Mutating a minibinder against a Marsarchaeota PIN domain protein

The surface covered by the binder ran from the target's first helix, with its leucine, isoleucine and tryptophan side chains, across neighbouring loops to a pair of later helices. Charged residues lay among these hydrophobic ones. The target was a PIN domain-containing protein from Candidatus Marsarchaeota group 2, and the binder was a helical minibinder of 80 residues. All structures and outcomes here were predicted by a model, and none has been tested experimentally.

Target sequence: MLRSLITRWIFAVCWGRRELNATSVYVDSNVFIAPLLYDNPRSEAAAAVLRMIETKKVSAYTSTLTWDEVVWVVRRTLGKADSIEAGKKLLGFPNLRFIPTSEEVVRGAQGLVADWDLDPRDAIHIASALSKRVNILVSDDSDLNVPAGLRRLSTGSFIEERG

Starting binder sequence: MLENLNAFAISVVHQHKNGFSADSIGESFRESEAEFSASKSPKWREIGRIIGRYEPILMAGRFDDAALERLLDELARAAQ

Co-folded model of the target and the binder:
Amino acid sequence: MLRSLITRWIFAVCWGRRELNATSVYVDSNVFIAPLLYDNPRSEAAAAVLRMIETKKVSAYTSTLTWDEVVWVVRRTLGKADSIEAGKKLLGFPNLRFIPTSEEVVRGAQGLVADWDLDPRDAIHIASALSKRVNILVSDDSDLNVPAGLRRLSTGSFIEERG
Amino acid sequence: MLENLNAFAISVVHQHKNGFSADSIGESFRESEAEFSASKSPKWREIGRIIGRYEPILMAGRFDDAALERLLDELARAAQ
Repeated sequence: MLRSLITRWIFAVCWGRRELNATSVYVDSNVFIAPLLYDNPRSEAAAAVLRMIETKKVSAYTSTLTWDEVVWVVRRTLGKADSIEAGKKLLGFPNLRFIPTSEEVVRGAQGLVADWDLDPRDAIHIASALSKRVNILVSDDSDLNVPAGLRRLSTGSFIEERG
Repeated sequence: MLENLNAFAISVVHQHKNGFSADSIGESFRESEAEFSASKSPKWREIGRIIGRYEPILMAGRFDDAALERLLDELARAAQ
């Protein structure tokens, strides 16, 4: 099966090696949300990641689904006016590419849900990243299960690796 | 370059398994081939050539599970 092919590939190519210095990353919605809602060390790390994207130190992707997640949380927390501004800021964020949630991406997400213990929204984010050959996900969600071969980095860990 | 090769392999397996179109998978092939072919290292340029040899198979509708496995075997060997 193709899942076992990925496992064999990882052993053949990635055994004992540390992957460093990817030029493109995928950014989860919590990285955009934290600086909008909080003023604490975690939100400062998230803001630092966003500044790296804005200043072109790293190339970034996210999903069109990210818009829904950011706007929903801001609306529930700060109200409609703030959610409209958050949506405008997100969609206008420089050096950030949005991956459409196409039928193919969703079919990929379905496969991930079937093969891994993933919530559907997480699967859409991961399938989106895979469609663009991006295997580093920046997310402060420690419960995010990533399939074999992908890496999740917290905002703090990402800053340490790239700083 | 090893990071890019790993990302390519995992992405192509995912796309193939889940029935992505030849156009979608082909975009991944072309982008990765261009990236590896630009390397100053003969090893990474050879990896680009391997990917390039499989693109016609993909576009002809002949990229099945066996072709994917052969591609990954060749890439893993070349990356050693």

The binder's first helix supplied most of the starting interface. Its second helix reached the target's Glu104 and Arg133, and its fourth lay against the target's Leu5, Arg8 and Trp9. Each round mutated the current lead, meaning the best design up to that point.

Round 1 put tyrosine in place of the binder's His14 and histidine in place of Phe20. The predicted effect was strongly negative. His14 had rested against the target's Gly108, Leu112 and Leu130, and Phe20 against its Glu104, but the variant could not be placed reliably on the target. Tyrosine may have been too bulky, or histidine too polar, and the pairing left that open. Neither mutation was kept.

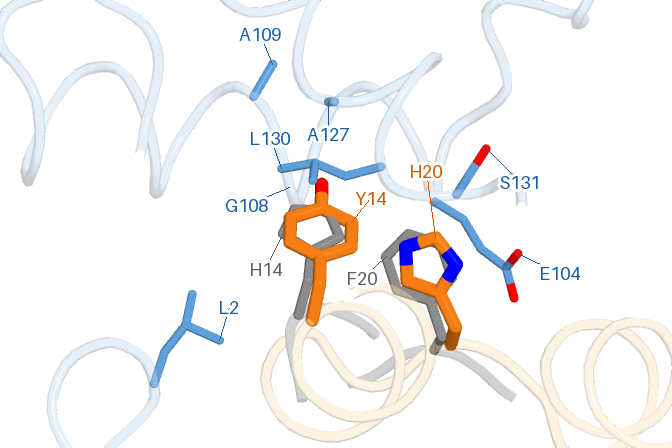
Tyrosine in place of His14 and histidine in place of Phe20, with old side chains gray, new ones orange, and target residues, including Glu104, Gly108 and Leu130, blue. These views use one predicted model apiece and draw its polar contacts as dashes; the description keeps to bonds found in a majority of the models.

Round 2 tried asparagine in place of the binder's Glu3, with a positive predicted effect. The glutamate had only grazed the target's loops. Asparagine settled against the target's Leu20, Asn21 and Ala22 and formed a hydrogen bond to its Asn135, while the binder's Phe20 gained contact with target Gly108. A shorter, neutral amide, able both to donate and to accept hydrogen bonds, probably fitted better in this pose. The variant became the current lead.

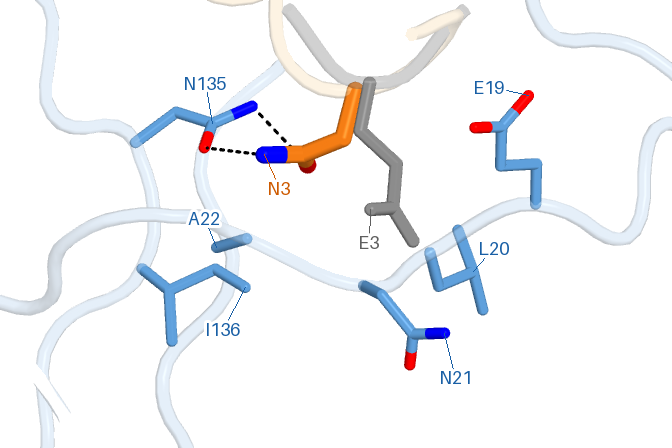
Asparagine in place of Glu3, with the target's Leu20, Asn21, Ala22 and Asn135.

Round 3 brought valine in place of the binder's Ala9 and methionine in place of Lys17. In the prediction the effect was strongly negative, and no dependable pose emerged. Ala9 had touched the target's Trp9, while Lys17 had lain against target Leu2 and formed a salt bridge with target Asp115. Methionine cannot make that charge pair, and branched valine suits a helix less well than alanine, so either could have contributed. Both were discarded.

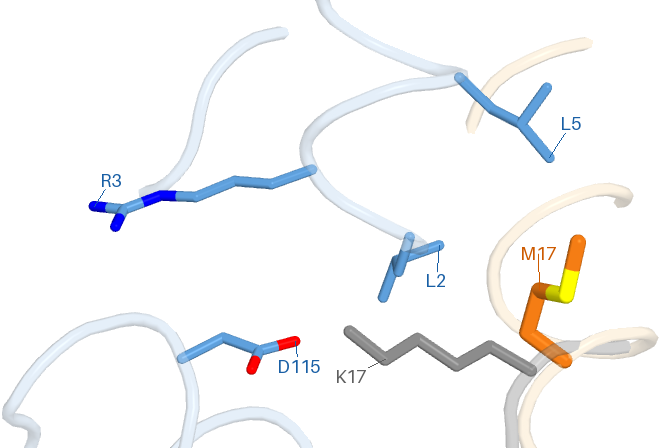
Methionine in place of Lys17, with the target's Leu2 and Asp115.

Round 4 introduced methionine in place of the binder's Gln15 and isoleucine in place of Leu72. The predicted effect was positive. Gln15 had brushed the target's Leu130 and Ser131, and methionine found no consistent partner. Ile72 met the target's Leu5 and Trp9, as leucine had. Elsewhere, target Arg133 gained a contact with the binder's Phe8 and a hydrogen bond from its Ser28, while binder Phe20 left target Gly108. The contacts at the mutated sites did not explain the gain. Both mutations joined Asn3 in the current lead.

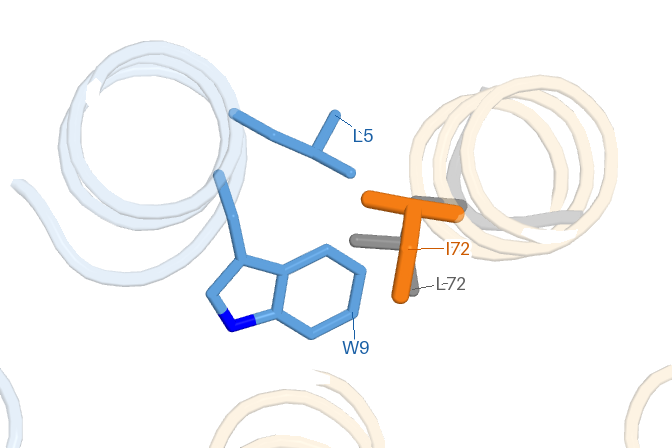
Isoleucine in place of Leu72, with the target's Leu5 and Trp9.

Round 5 paired phenylalanine in place of the binder's Asn18 with asparagine in place of Ser28, and the predicted effect was negative. Asn18 had touched the target's Gly108, whereas the ring reached its Gly111, Leu112 and Asp115. Asn28 retained serine's hydrogen bond to target Arg133 and added one to the backbone of target Ser131. However, the binder's Asn3 and Asn6 lost their respective hydrogen bonds to the target's Asn135 and Gly149. Gains at one end of the first helix may have come at the other end's expense. The current lead stood.

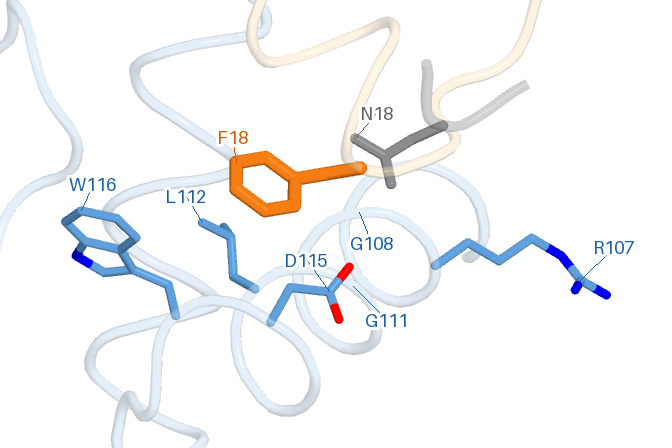
Phenylalanine in place of Asn18, with the target's Gly108, Gly111, Leu112 and Asp115.

Round 6 used valine in place of the binder's Asn3 and tyrosine in place of Glu35. The pair had a negative predicted effect. Valine kept the contact with the target's Ala22 and reached its Glu19, but lacked a polar group for the hydrogen bond to target Asn135. Binder position 35 only skimmed target Thr23 before and after. The missing bond was thus a plausible, unproven cause, and the pair was dropped.

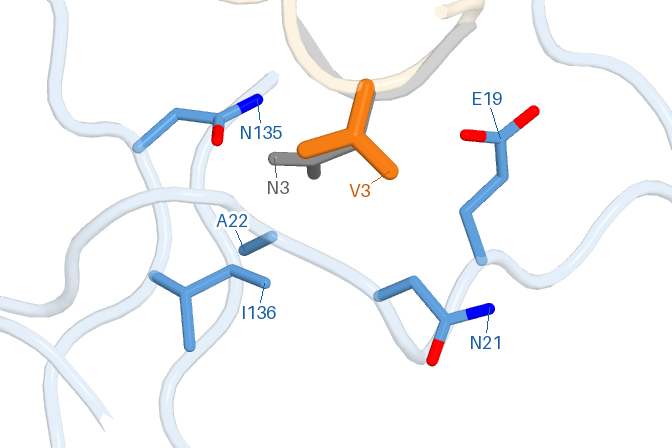
Valine in place of Asn3, with the target's Glu19, Ala22 and Asn135.

Round 7 combined asparagine in place of the binder's Phe8 with phenylalanine in place of Asn18. The predicted effect came out strongly negative, with no trustworthy pose. Phe8 had lain against the target's Arg133, and Asn18 against its Gly108. An aromatic ring offers arginine a broad surface that asparagine cannot match, which may have mattered, although the two mutations could not be separated. Neither went forward.

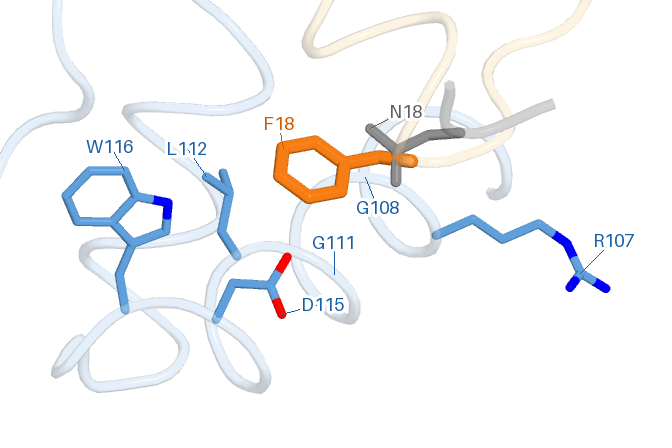
Phenylalanine in place of Asn18, with target residues including Gly108, Leu112 and Trp116.

Round 8 set leucine in place of the binder's Ala7 and arginine in place of Lys17, for a strongly negative predicted effect. Ala7 had sat against the target's Arg133 and Asn135, and Lys17 had paired with its Asp115. The variant's position on the target was too uncertain to interpret. Since arginine preserves the positive charge, added bulk at either site was a reasonable suspect. The current lead was unchanged.

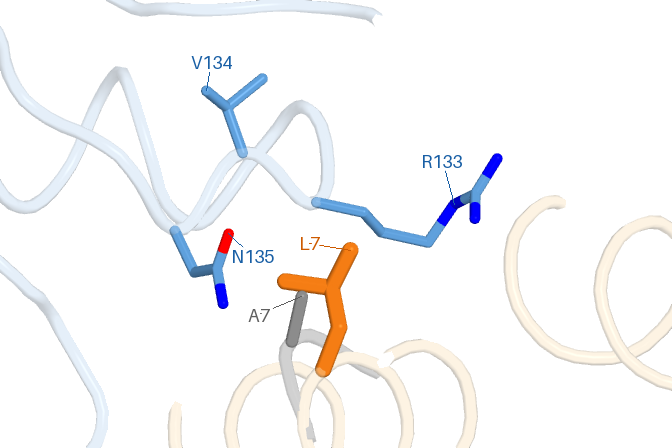
Leucine in place of Ala7, with the target's Arg133, Val134 and Asn135.

Round 9 tested serine in place of the binder's Asn6 and tryptophan in place of Ala9. The effect was predicted to be negative. Asn6 had touched the target's Cys14 and formed hydrogen bonds with its Trp9 and the backbone of its Gly149. Serine, perhaps too short for those bonds, merely touched target Trp9. The binder's new tryptophan met that same residue, finding no partner beyond the one alanine had. A new salt bridge from binder Glu35 to target Arg133 evidently did not compensate, and the variant was set aside.

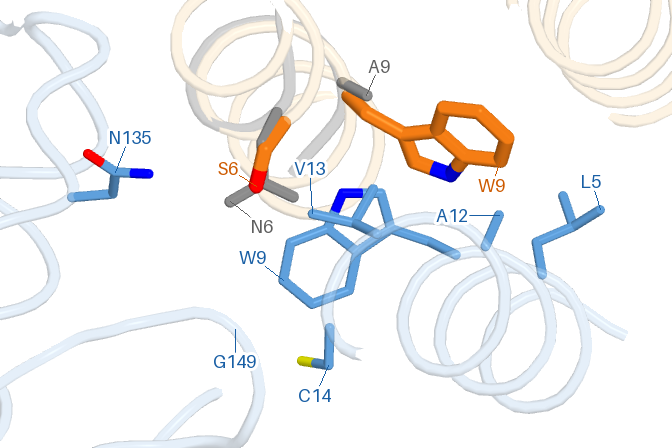
Serine in place of Asn6 and tryptophan in place of Ala9, with the target's Trp9, Cys14 and Gly149.

Round 10 put alanine in place of the binder's Leu2 and asparagine in place of Phe8. A strongly negative predicted effect followed, and the model found no convincing arrangement. The original side chains had lain against the target's Arg17 and Arg133, respectively, so both mutations removed nonpolar surface beside an arginine. Asparagine at position 8 had now featured in two large setbacks, though never alone. Both mutations were rejected.

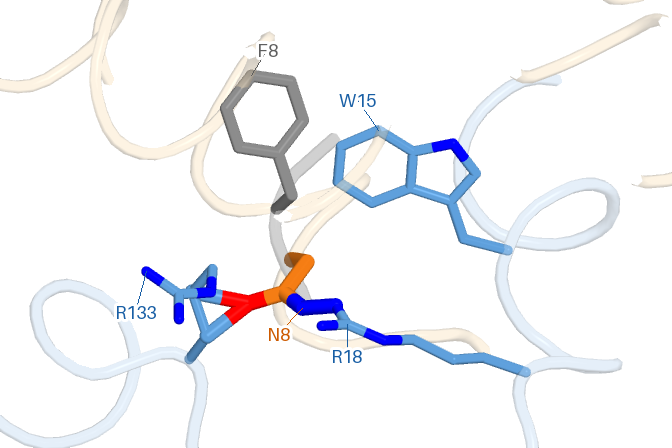
Asparagine in place of Phe8, with the target's Trp15, Arg18 and Arg133.

Round 11 tried leucine in place of the binder's Ser11 and aspartate in place of Glu69. The predicted effect was strongly negative, leaving no reliable pose. Ser11 had made a hydrogen bond to the backbone of the target's Leu130, and Glu69 a salt bridge to its Arg8. Leucine is larger than serine and has no hydroxyl, while aspartate holds its charge on a shorter arm than glutamate. Either change might have been responsible, and neither was retained.

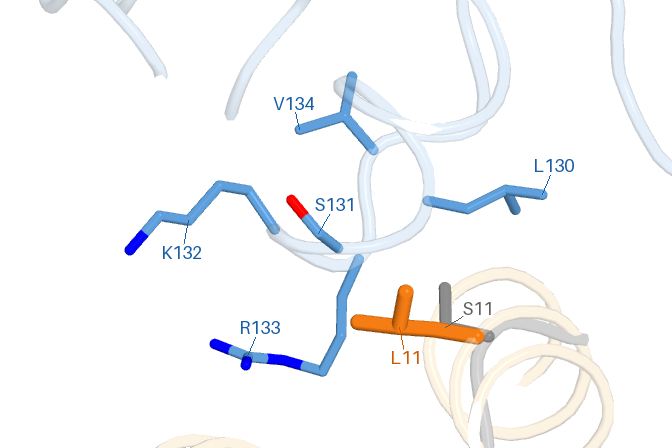
Leucine in place of Ser11, with the variant laid onto the earlier design's pose beside the target's Leu130, Ser131 and Arg133.

Round 12 brought tryptophan in place of the binder's His14 and histidine in place of Lys17. Together they had a strongly negative predicted effect. Tryptophan kept the contacts with the target's Leu112 and Leu130, added its Leu2, Ile6, Trp116 and Pro147, and hydrogen bonded to its Ala148 backbone. His17 made a hydrogen bond to target Asp115 where lysine had made a salt bridge. As in round 5, the binder's Asn3 and Asn6 lost hydrogen bonds. The large ring may have displaced the helix, a reminder that more contacts need not mean a better fit. The current lead remained.

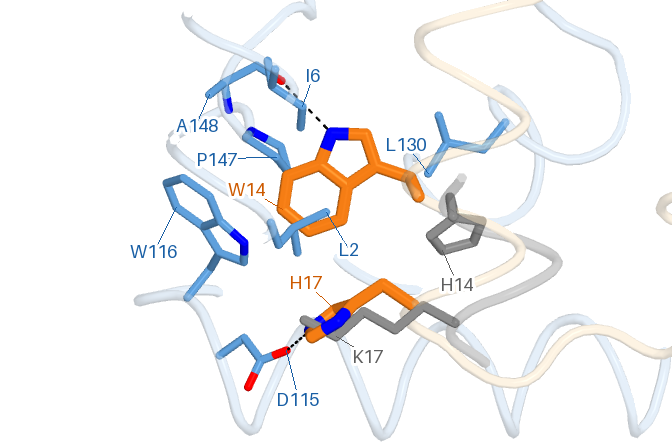
Tryptophan in place of His14 and histidine in place of Lys17, with the target's Leu2, Asp115, Trp116 and Ala148.

Round 13 introduced asparagine in place of the binder's His14 and phenylalanine in place of Asn18. The predicted effect was positive. Asn14 gave up the target's Gly108 and Leu112, stayed against its Leu130, and hydrogen bonded to its Ala148 backbone. Position 18 moved from target Gly108 to a largely hydrophobic patch formed by the target's Gly111, Leu112, Asp115, Trp116 and Pro147. Phe18 had fared poorly in both pairs that retained His14, so the smaller asparagine, one helical turn away, may have made room for it.

Elsewhere, the binder's Met15 now met target Leu130. Binder Asn3 exchanged its hydrogen bond to target Asn135 for one to the backbone of target Asn21, and binder Asn6 lost its bond to target Gly149. Both mutations entered the current lead.

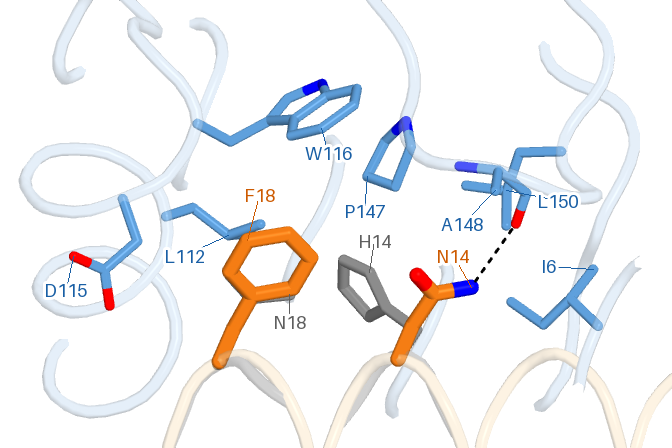
Phenylalanine in place of Asn18 and asparagine in place of His14, with the old binder laid onto the new pose beside the target's Leu112, Trp116, Pro147 and Ala148.

Round 14 tested asparagine in place of the binder's Ser28, and the predicted effect was roughly neutral. Like serine, asparagine touched and hydrogen bonded to the target's Arg133. Its extra bond to the backbone of target Leu130 brought no evident benefit, so Ser28 stayed. This hinted that Asn28 was not the main problem in round 5, although the surrounding sequence had since changed.

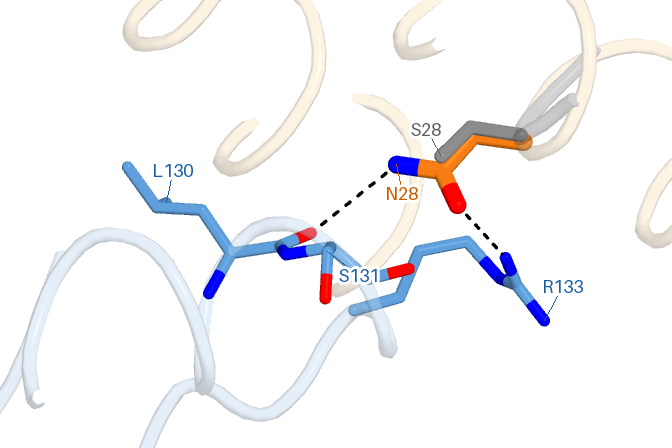
Asparagine in place of Ser28, with the target's Leu130, Ser131 and Arg133.

Round 15 combined glutamate in place of the binder's Asn3 with methionine in place of Leu68. The prediction was essentially unchanged. Glu3 kept the contacts with the target's Leu20 and Asn21, including the backbone hydrogen bond, and Met68 covered target Leu5 as leucine had. Binder Glu69 lost its salt bridge to target Arg8 but gained contact with target Leu5. Both replacements seemed tolerated, and neither was adopted.

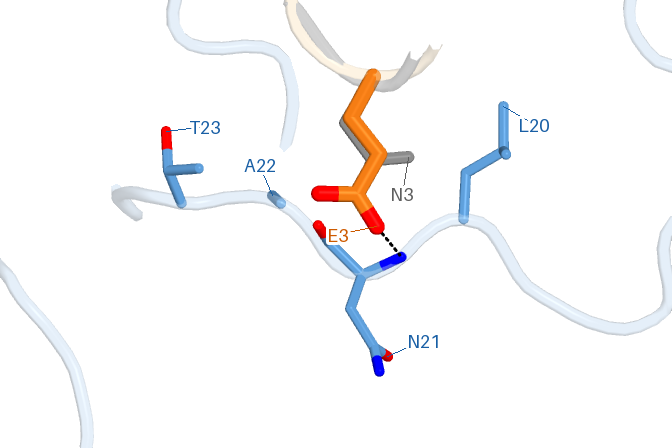
Glutamate in place of Asn3, with the target's Leu20, Asn21 and Ala22.

Round 16 put glutamate in place of the binder's Asn3 on its own, with a negligible predicted effect. It still met the target's Leu20 and Asn21, while the backbone hydrogen bond moved from target Asn21 to Ala22. This reversed round 2 without apparent cost, perhaps because asparagine's advantage had depended on the bond to target Asn135 that disappeared in round 13. Asn3 was retained.

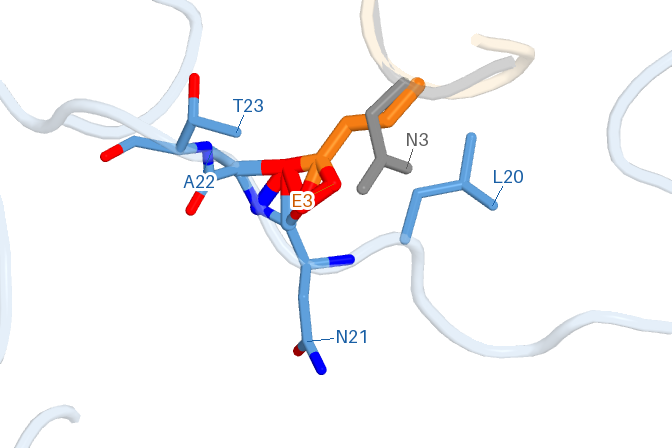
Glutamate in place of Asn3, with the target's Leu20 through Thr23.

The best design overall came from round 13, and its predicted improvement over the start was large. It carried asparagine in place of both Glu3 and His14, methionine in place of Gln15, phenylalanine in place of Asn18, and isoleucine in place of Leu72. Its interface was modelled with confidence.

Final binder sequence: MLNNLNAFAISVVNMHKFGFSADSIGESFRESEAEFSASKSPKWREIGRIIGRYEPILMAGRFDDAALERLIDELARAAQ

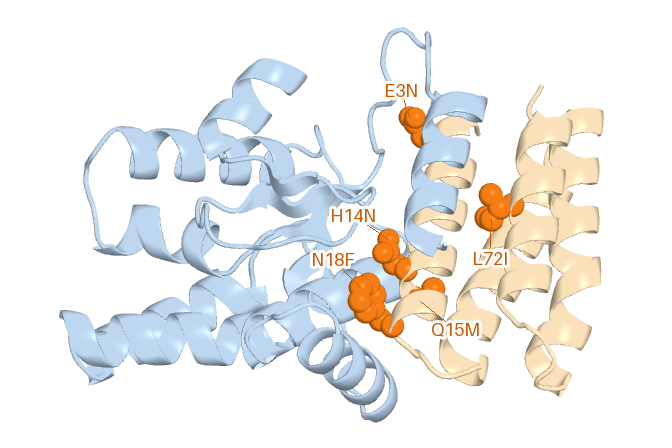
The whole final complex, with the target pale blue, the binder pale orange, and side chains that differ from the start as orange spheres.

For this target, the predictions favored a binder whose first helix carried the interface. They preferred a compact polar residue at binder position 14, bonded to the target's Ala148 backbone, together with an aromatic ring at 18 against the target's Leu112, Trp116 and Pro147. In the best design, nonpolar binder residues at 5, 9, 72, 75 and 76 surrounded target Trp9, with binder Asn6 supplying a hydrogen bond. Target Arg133 was met by an aromatic ring at binder position 8, small polar groups at 28 and 32, and an acid at 31. Binder serines at 21 and 24 engaged target Glu104, and acids at 69 and 73 paired with target Arg8. Binder position 3 ultimately accepted either asparagine or glutamate.

The predictions disfavored variants with larger rings at binder position 14, bulkier residues at 7, 9 or 11, smaller ones at 2, 6 or 8, valine at 3, or replacements for Lys17. Each of these cautions came from paired mutations, so they marked changes to be wary of without establishing the cost of any one alone.